# An antibody interface on a helix-turn-helix protein

The target is a helix-turn-helix protein from Flavobacteriaceae, possibly one domain of a longer chain. Its site combines helical surfaces with loops, including an acidic tail.

Target sequence: MKTDSIILLKLIGRRIKELREQKNLSQLQLANEVDLSKTHLGRIERAESNVTVESLTRIANYFEVRITYFFESEE

Starting antibody Fv: VH: EVQLVESGGGLIQPGGSLRLSCAASGLIVEENDMSWVRQAPGKGLEWVSVLIDSERTKYAGSVKGRFTISRDNSKNTLYLQMNSLRAEDTAVYYCARERYYGRMDVWGQGTTVTVSS VL: DIQMTQSPSSLSASVGDRVTITCRASQSINKWLNWYQQKPGKAPKLLIYAASKLRSGVPSRFSGSGSGTDFTLTISSLQPEDFATYYCQQGIITQPLTFGPGTKVDIK

Computed backbone of the complex, before any changes:
Amino acid sequence: MKTDSIILLKLIGRRIKELREQKNLSQLQLANEVDLSKTHLGRIERAESNVTVESLTRIANYFEVRITYFFESEE
Amino acid sequence: EVQLVESGGGLIQPGGSLRLSCAASGLIVEENDMSWVRQAPGKGLEWVSVLIDSERTKYAGSVKGRFTISRDNSKNTLYLQMNSLRAEDTAVYYCARERYYGRMDVWGQGTTVTVSS
Amino acid sequence: DIQMTQSPSSLSASVGDRVTITCRASQSINKWLNWYQQKPGKAPKLLIYAASKLRSGVPSRFSGSGSGTDFTLTISSLQPEDFATYYCQQGIITQPLTFGPGTKVDIK
Repeated sequence: MKTDSIILLKLIGRRIKELREQKNLSQLQLANEVDLSKTHLGRIERAESNVTVESLTRIANYFEVRITYFFESEE
Repeated sequence: EVQLVESGGGLIQPGGSLRLSCAASGLIVEENDMSWVRQAPGKGLEWVSVLIDSERTKYAGSVKGRFTISRDNSKNTLYLQMNSLRAEDTAVYYCARERYYGRMDVWGQGTTVTVSS
Repeated sequence: DIQMTQSPSSLSASVGDRVTITCRASQSINKWLNWYQQKPGKAPKLLIYAASKLRSGVPSRFSGSGSGTDFTLTISSLQPEDFATYYCQQGIITQPLTFGPGTKVDIK
């Protein structure tokens, strides 16, 4: 089975947006907490740009989730 | 087959301490978010704690400061250290795997803790 | 903490009946709502997650719906093995998870 990178980027972006909304944060608020620009975070959430492991690590640490959370299939 | 087996329950006096164990097979405790959930006699379910990794834990307010969740990777076993026990801690304690959407898709059969004089 | 309520607290029903159980959250939880079945002396079993997604192996007579604060579990045609207590649980992982108080479904 082969995974397309755009499918994975969409999943990652959705998971980030869901966590942000759980804490009632704007994109700007989250970006400030995880040391990203608002514009870059927005693009990550919409799967319009790539995301680094370093950026995902900062986001995972902020939300206190395992980095693998962004990659888990729903079942 | 994935199995979780709790042990270590028993009768203890208020103020006492007890350590619960959850031995896992078919999953790797280090690679999963692992939770404790309890159920007092005749009552509903209460989430107690989750271990996300070796440095990150979350606790229900009712147990914070008294209970410590931990694991031993070489034994593939989750623990709940319970200190300063109170009568209201009396319950069946389940361990569970916590997944995306906060769902608990694997449960043990529970171990009973009774805190009584 | 997000508080969960369930209605009714108990009900009596016959095999073949359509059963509806409701769950309400004290604040919006989007679709982050899970349903569990528990029989006496047994651990809970996950039935439904994300409000409406049926866990693999759960019979299709079980369905879930809702979003925001109001959620429903439906059993379209009650079977003898469905007499149990049903719990909803909010899945907002950035806060302590909480369960509803349960709905007991008994034989009539």

Binder residues are marked HC (heavy chain) or LC (light chain), and unmarked residues belong to the target. Numbering is sequential along each chain. All structures and binding outcomes here are computer predictions, not measurements. Each step edits the incumbent, the best design so far, and is compared with it.

## The Glu64 loop and the Leu19 helix

Step 1 changes HC arginine 56 to methionine. This CDR-H2 arginine packs against Glu64 and hydrogen-bonds to Asn61 and the Val65 backbone. Predicted affinity is essentially unchanged, and the incumbent stays. Methionine keeps only the packing, so those hydrogen bonds seem to add little.

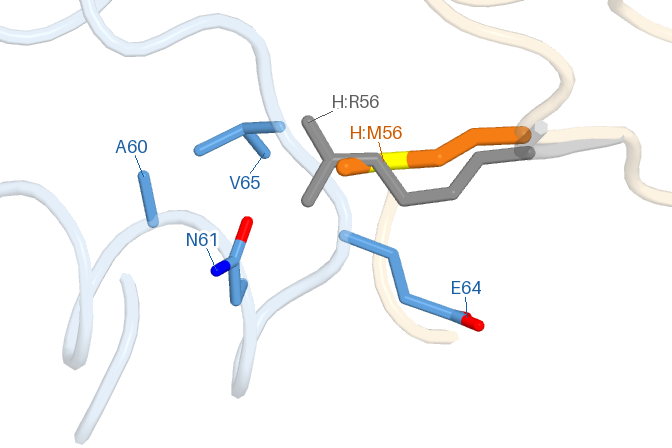
HC arginine 56 to methionine near Asn61, Glu64 and Val65, with the old side chain gray, the new one orange and target residues blue. In every panel, a dashed line is a polar contact in that particular model; only those that persist from model to model count as bonds in the text.

Step 2 changes LC isoleucine 93 to alanine. The isoleucine, in CDR-L3, rests against Leu19 and Tyr69 while its backbone bonds to Gln22. The modelled interaction gets weaker, and the edit is dropped. No reliable pose emerges; a methyl group may be too small for this hydrophobic patch.

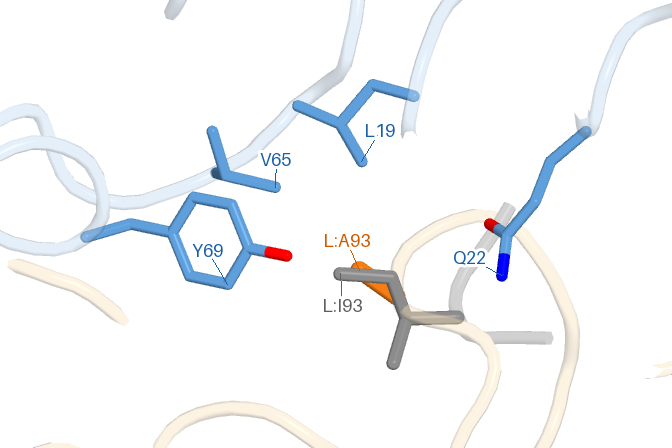
LC isoleucine 93 to alanine beside Leu19, Gln22 and Tyr69.

Step 3 pairs HC tyrosine 100 to phenylalanine with LC isoleucine 93 to threonine. The tyrosine, in CDR-H3, lies against Arg15, Tyr69 and Glu74; the isoleucine touches Leu19, Tyr69 and Gln22. The pair is predicted to be harmful and is discarded. The pose is uncertain. A smaller, polar residue at LC 93 is a plausible cause, though the lost tyrosine hydroxyl could also matter.

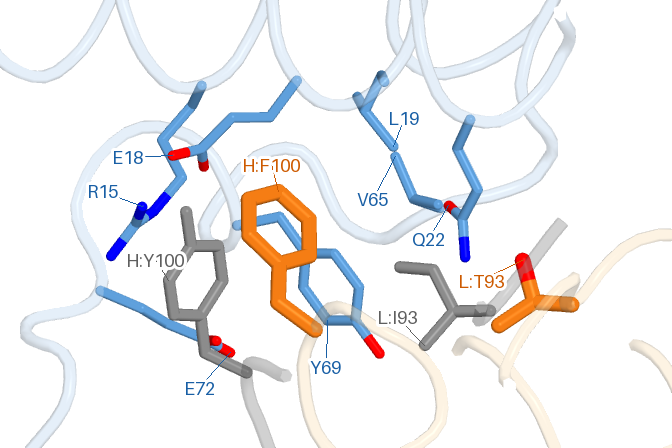
HC tyrosine 100 to phenylalanine and LC isoleucine 93 to threonine, with Arg15, Leu19 and Tyr69.

Step 4 combines HC arginine 103 to lysine with LC threonine 94 to phenylalanine. The arginine bonds to the Glu74 backbone. The threonine packs against Gln22 and Lys23, with a backbone hydrogen bond to Gln22. Predicted affinity is higher, and both edits are carried forward.

HC Lys103 preserves its bond. LC Phe94 gives up the backbone bond but extends the packing to Leu19 and Phe63, while LC Ile93 leaves Leu19. The ring's broader nonpolar contact may explain the gain, but neither edit is tested alone.

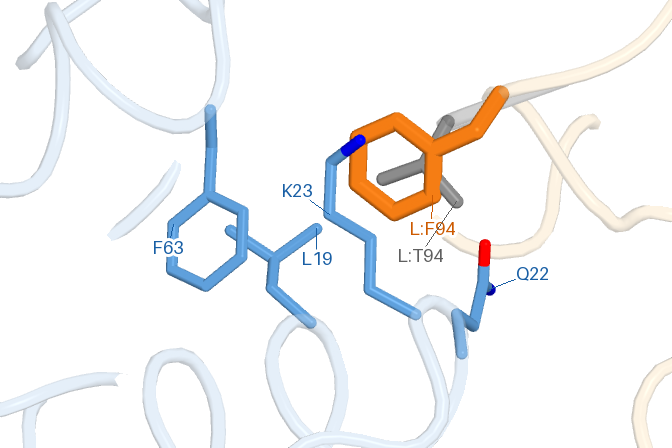
LC threonine 94 to phenylalanine among Leu19, Gln22, Lys23 and Phe63.

## CDR-H3 and its partners around Glu18 and Glu74

Step 5 changes HC tyrosine 101 to tryptophan. In the incumbent, the tyrosine hydrogen-bonds to Glu18 and Glu74 and packs against Glu18. The modelled interaction strengthens, making this the new incumbent.

Tryptophan bonds to Glu18 and Tyr69 and covers Glu18, Leu19 and Gln22. The indole probably helps by offering more surface while remaining a hydrogen-bond donor. Nearby, HC Tyr100 releases Glu72 and Ser73 and bonds to Glu18, and bonds form from LC Trp32 to Gln22 and LC Tyr49 to Glu75.

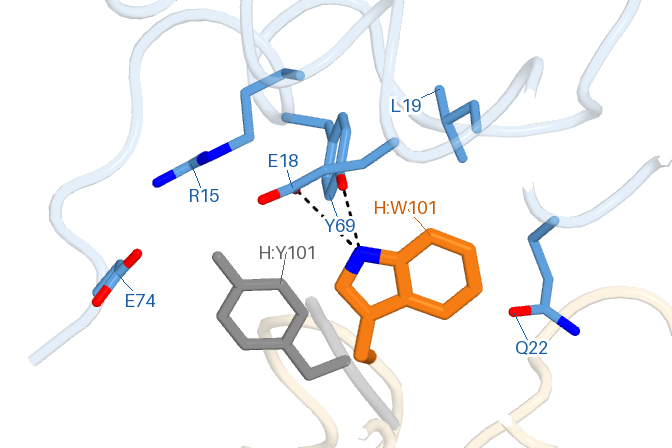
HC tyrosine 101 to tryptophan near Glu18, Leu19, Gln22 and Tyr69.

Step 6 makes HC lysine 103 to leucine and LC isoleucine 92 to glutamine. The lysine bonds to the Glu74 backbone, and the isoleucine leans on Gln22. Predicted affinity is much lower, so neither edit is kept. The model cannot place the binder reliably. Losing a positive donor beside the acidic tail could be responsible, as could losing nonpolar packing at Gln22.

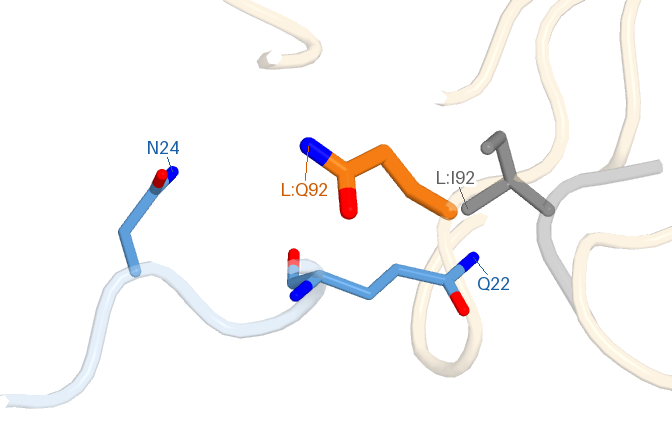
LC isoleucine 92 to glutamine beside Gln22 and Asn24.

Step 7 makes HC tyrosine 100 to lysine and LC phenylalanine 94 to valine. The tyrosine contacts Arg15, Tyr69 and Glu74 and bonds to Glu18 and Glu74; the phenylalanine covers Leu19, Gln22, Lys23 and Phe63. The modelled interaction becomes far weaker, and the incumbent stands. With no dependable pose, explanations are tentative: lysine may repel Arg15, and valine may fall short of Phe63.

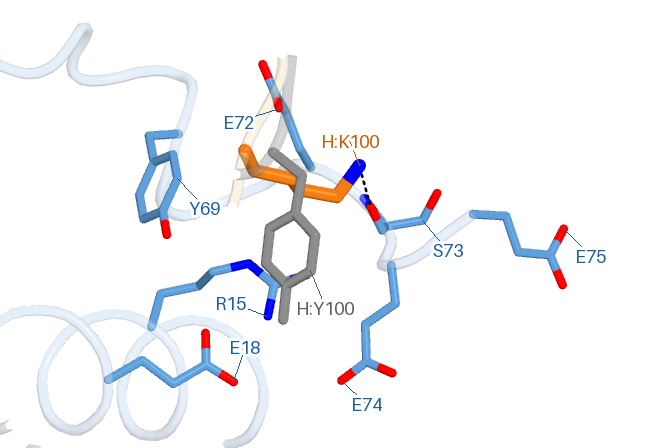
HC tyrosine 100 to lysine near Arg15, Glu18, Tyr69 and Glu74.

## The Arg66 loop and the acidic tail

Step 8 changes HC arginine 56 to proline. Here the arginine only packs against Glu64. The edit is predicted to be harmful and is dropped. Proline retains that contact, but backbone bonds from HC Ile52 to Arg66 and LC Ser56 to Glu75 disappear. Since methionine is tolerated, proline's constraint on the loop backbone is the likelier problem.

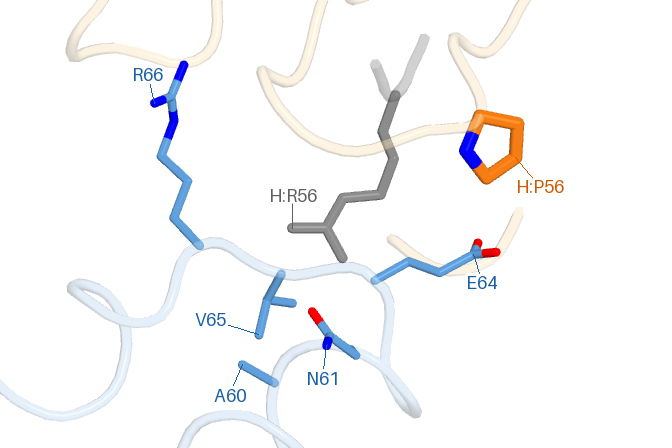
HC arginine 56 to proline beside Glu64, Val65 and Arg66.

Step 9 changes LC tyrosine 49 to tryptophan. This framework tyrosine packs against Glu74 and bonds to Glu75. The swap is predicted to be harmless but no improvement, so tyrosine stays. Tryptophan keeps the packing without the bond. The LC Lys53 salt bridge to Glu74 and the LC Ser56 bond to Glu75 also vanish, suggesting that these polar links are individually modest.

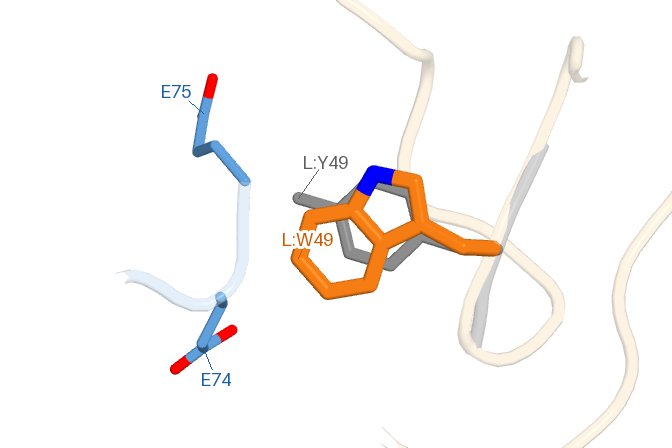
LC tyrosine 49 to tryptophan beside Glu74 and Glu75.

Step 10 joins HC glutamate 98 to glutamine with HC tyrosine 100 to leucine. The glutamate has no lasting target contact; the tyrosine packs against Arg15, Tyr69 and Glu74 and bonds to Glu18 and Glu74. Predicted affinity rises, and both edits enter the incumbent.

HC Gln98 likewise makes no steady contact. HC Leu100 loses the hydrogen bonds but keeps the packing and adds Glu72, which HC Arg99 also meets. HC Trp101 trades Leu19 and Gln22 for Glu74. Leucine may fit better, or removing a negative charge may ease the approach to the acidic tail; the pairing cannot separate these effects.

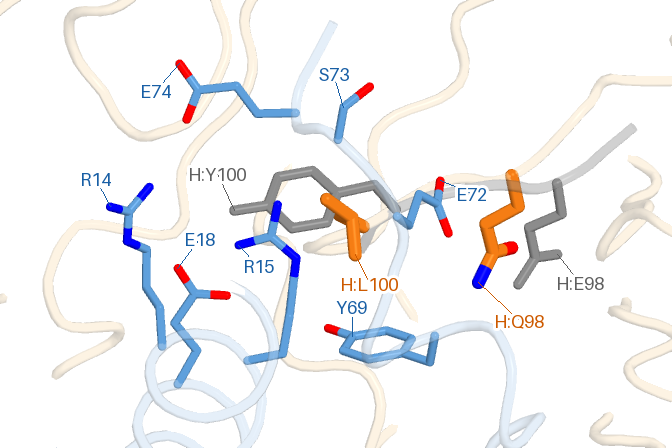
HC glutamate 98 to glutamine and HC tyrosine 100 to leucine, with Arg15, Tyr69, Glu72 and Glu74.

## Backbone bonds and neighboring side chains

Step 11 makes HC asparagine 32 to glutamate and HC tryptophan 101 to tyrosine. The asparagine, in CDR-H1, has a backbone bond to Arg66; the tryptophan bonds to Glu18 and packs against Glu18 and Glu74. The modelled interaction weakens, and both edits are discarded. These contacts survive, and tyrosine adds a bond to Glu74, but HC Leu100 leaves Arg15. The result agrees with step 5's preference for tryptophan, although the glutamate may contribute.

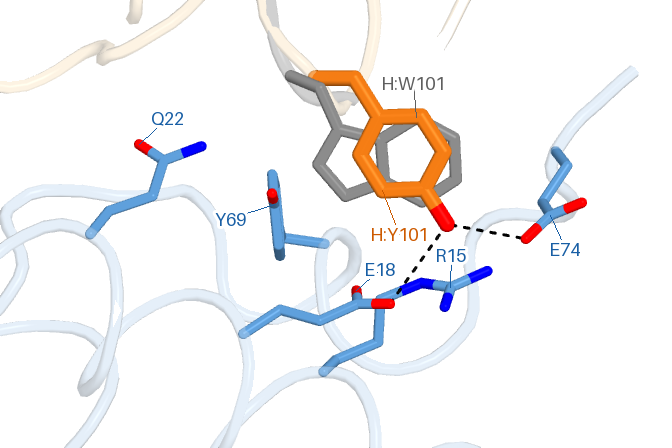
HC tryptophan 101 to tyrosine near Glu18 and Glu74.

Step 12 makes HC asparagine 32 to glutamine and LC isoleucine 93 to valine. The old residues form backbone bonds to Arg66 and Gln22, respectively. Predicted affinity is lower, leaving the incumbent in place. Both bonds persist, so the contacts do not explain the loss.

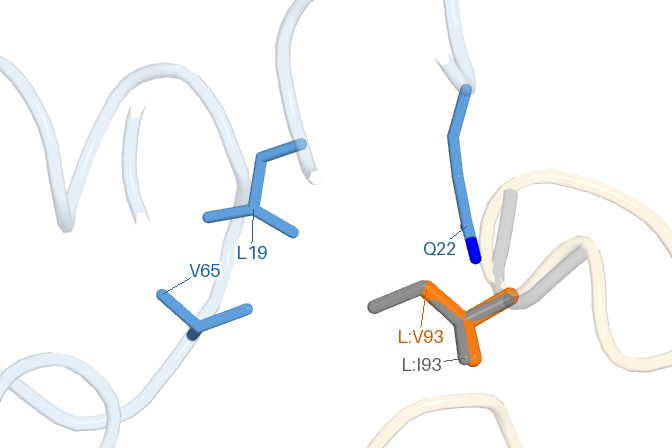
LC isoleucine 93 to valine near Leu19, Gln22 and Val65.

Step 13 makes HC glutamate 30 to arginine and HC arginine 56 to glutamate. The glutamate has a backbone bond to Arg66; the arginine packs against Glu64 and again bonds to Asn61 and the Val65 backbone. Together they are predicted to be harmful and are dropped. HC Arg30 keeps its bond, while HC Glu56 keeps only the packing. Methionine sheds the same bonds harmlessly, so like charges near Arg66 or Glu64 are a more plausible cause.

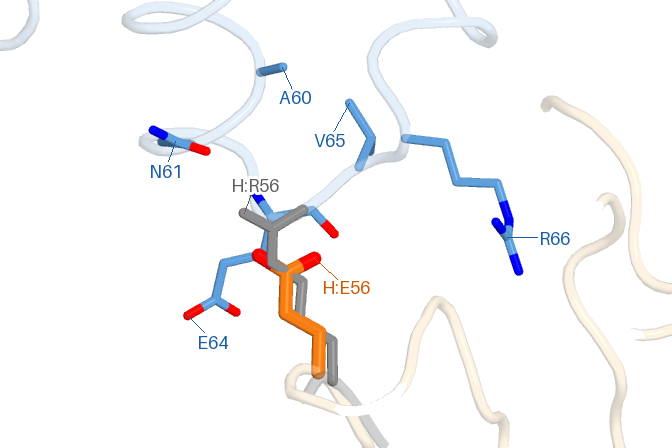
HC arginine 56 to glutamate near Asn61, Glu64 and Val65.

Step 14 makes LC lysine 53 to glutamate and LC glycine 91 to serine. The CDR-L2 lysine packs against Glu74 and forms a salt bridge with it; the glycine backbone bonds to Gln22. The modelled interaction gets weaker, and neither edit stays. Serine preserves the bond, but LC Glu53 puts negative charge beside Glu74, and HC Leu100 loses Arg15 and Glu74. Repulsion is a likely factor, though serine could share responsibility.

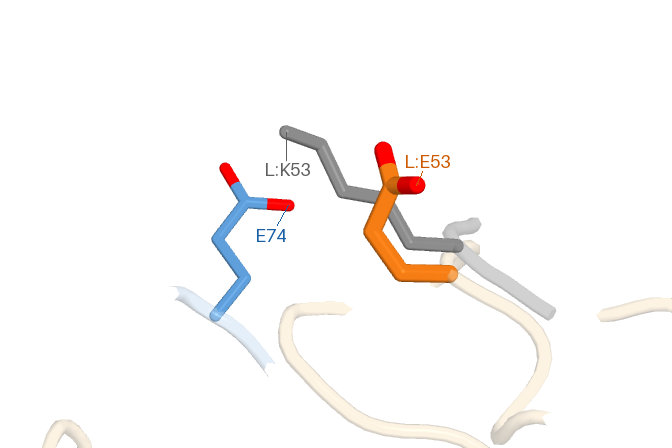
LC lysine 53 to glutamate beside Glu74.

Step 15 changes LC isoleucine 93 to methionine. The isoleucine's contact is now its backbone bond to Gln22. Predicted affinity falls, and isoleucine stays. Methionine loses the bond and merely grazes Leu19, Val65 and Tyr69. HC Trp101 also exchanges its Glu18 bond and Glu74 packing for Leu19 and Gln22. Isoleucine's particular size and branching may hold this region in shape.

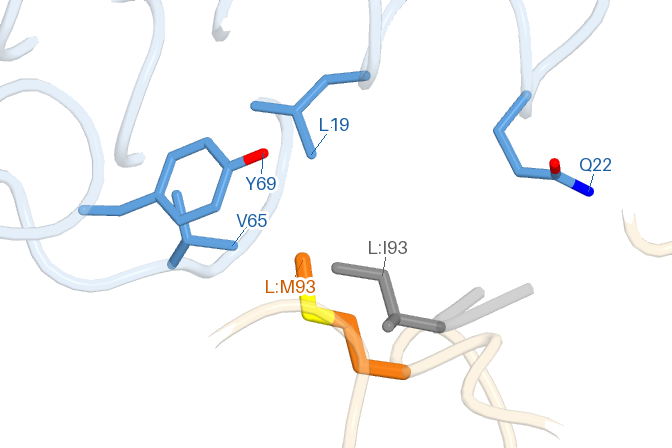
LC isoleucine 93 to methionine near Leu19, Gln22, Val65 and Tyr69.

## What this target wants from a binder

The best design comes from step 10 and carries HC Gln98, HC Leu100, HC Trp101, HC Lys103 and LC Phe94. Its predicted affinity is far higher than the starting design's, and its interface is modelled with confidence.

Final sequence: VH: EVQLVESGGGLIQPGGSLRLSCAASGLIVEENDMSWVRQAPGKGLEWVSVLIDSERTKYAGSVKGRFTISRDNSKNTLYLQMNSLRAEDTAVYYCARQRLWGKMDVWGQGTTVTVSS VL: DIQMTQSPSSLSASVGDRVTITCRASQSINKWLNWYQQKPGKAPKLLIYAASKLRSGVPSRFSGSGSGTDFTLTISSLQPEDFATYYCQQGIIFQPLTFGPGTKVDIK

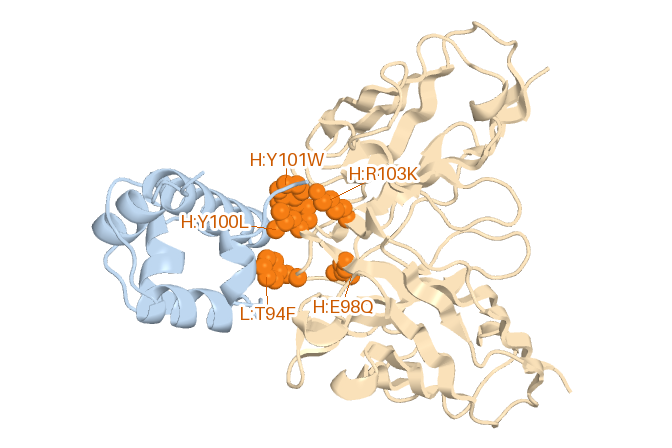
The final complex, with the target pale blue, the binder pale orange and side chains that differ from the start as orange spheres.

Along the Leu19 helix, the predictions favor tryptophan at HC 101 against Glu18 and isoleucine at LC 93, where every replacement tried accompanies a loss. From paired edits, they also favor an aromatic ring at LC 94 reaching Leu19 and Phe63, nonpolar leucine at HC 100 against Arg15 and Tyr69, and neutral glutamine at HC 98.

Around the acidic tail, the favored design places positive side chains at HC 99, HC 103 and LC 53, with an aromatic at LC 49. Arg66 is held by a salt bridge from HC Asp33 and backbone bonds from HC Glu30, HC Asn32 and HC Ile52.

The predictions argue against proline at HC 56, which accepts arginine or methionine. Less directly, they discourage like charges beside Glu64, Arg66, Glu74 or Arg15, and smaller or more polar side chains at LC 92 to 94.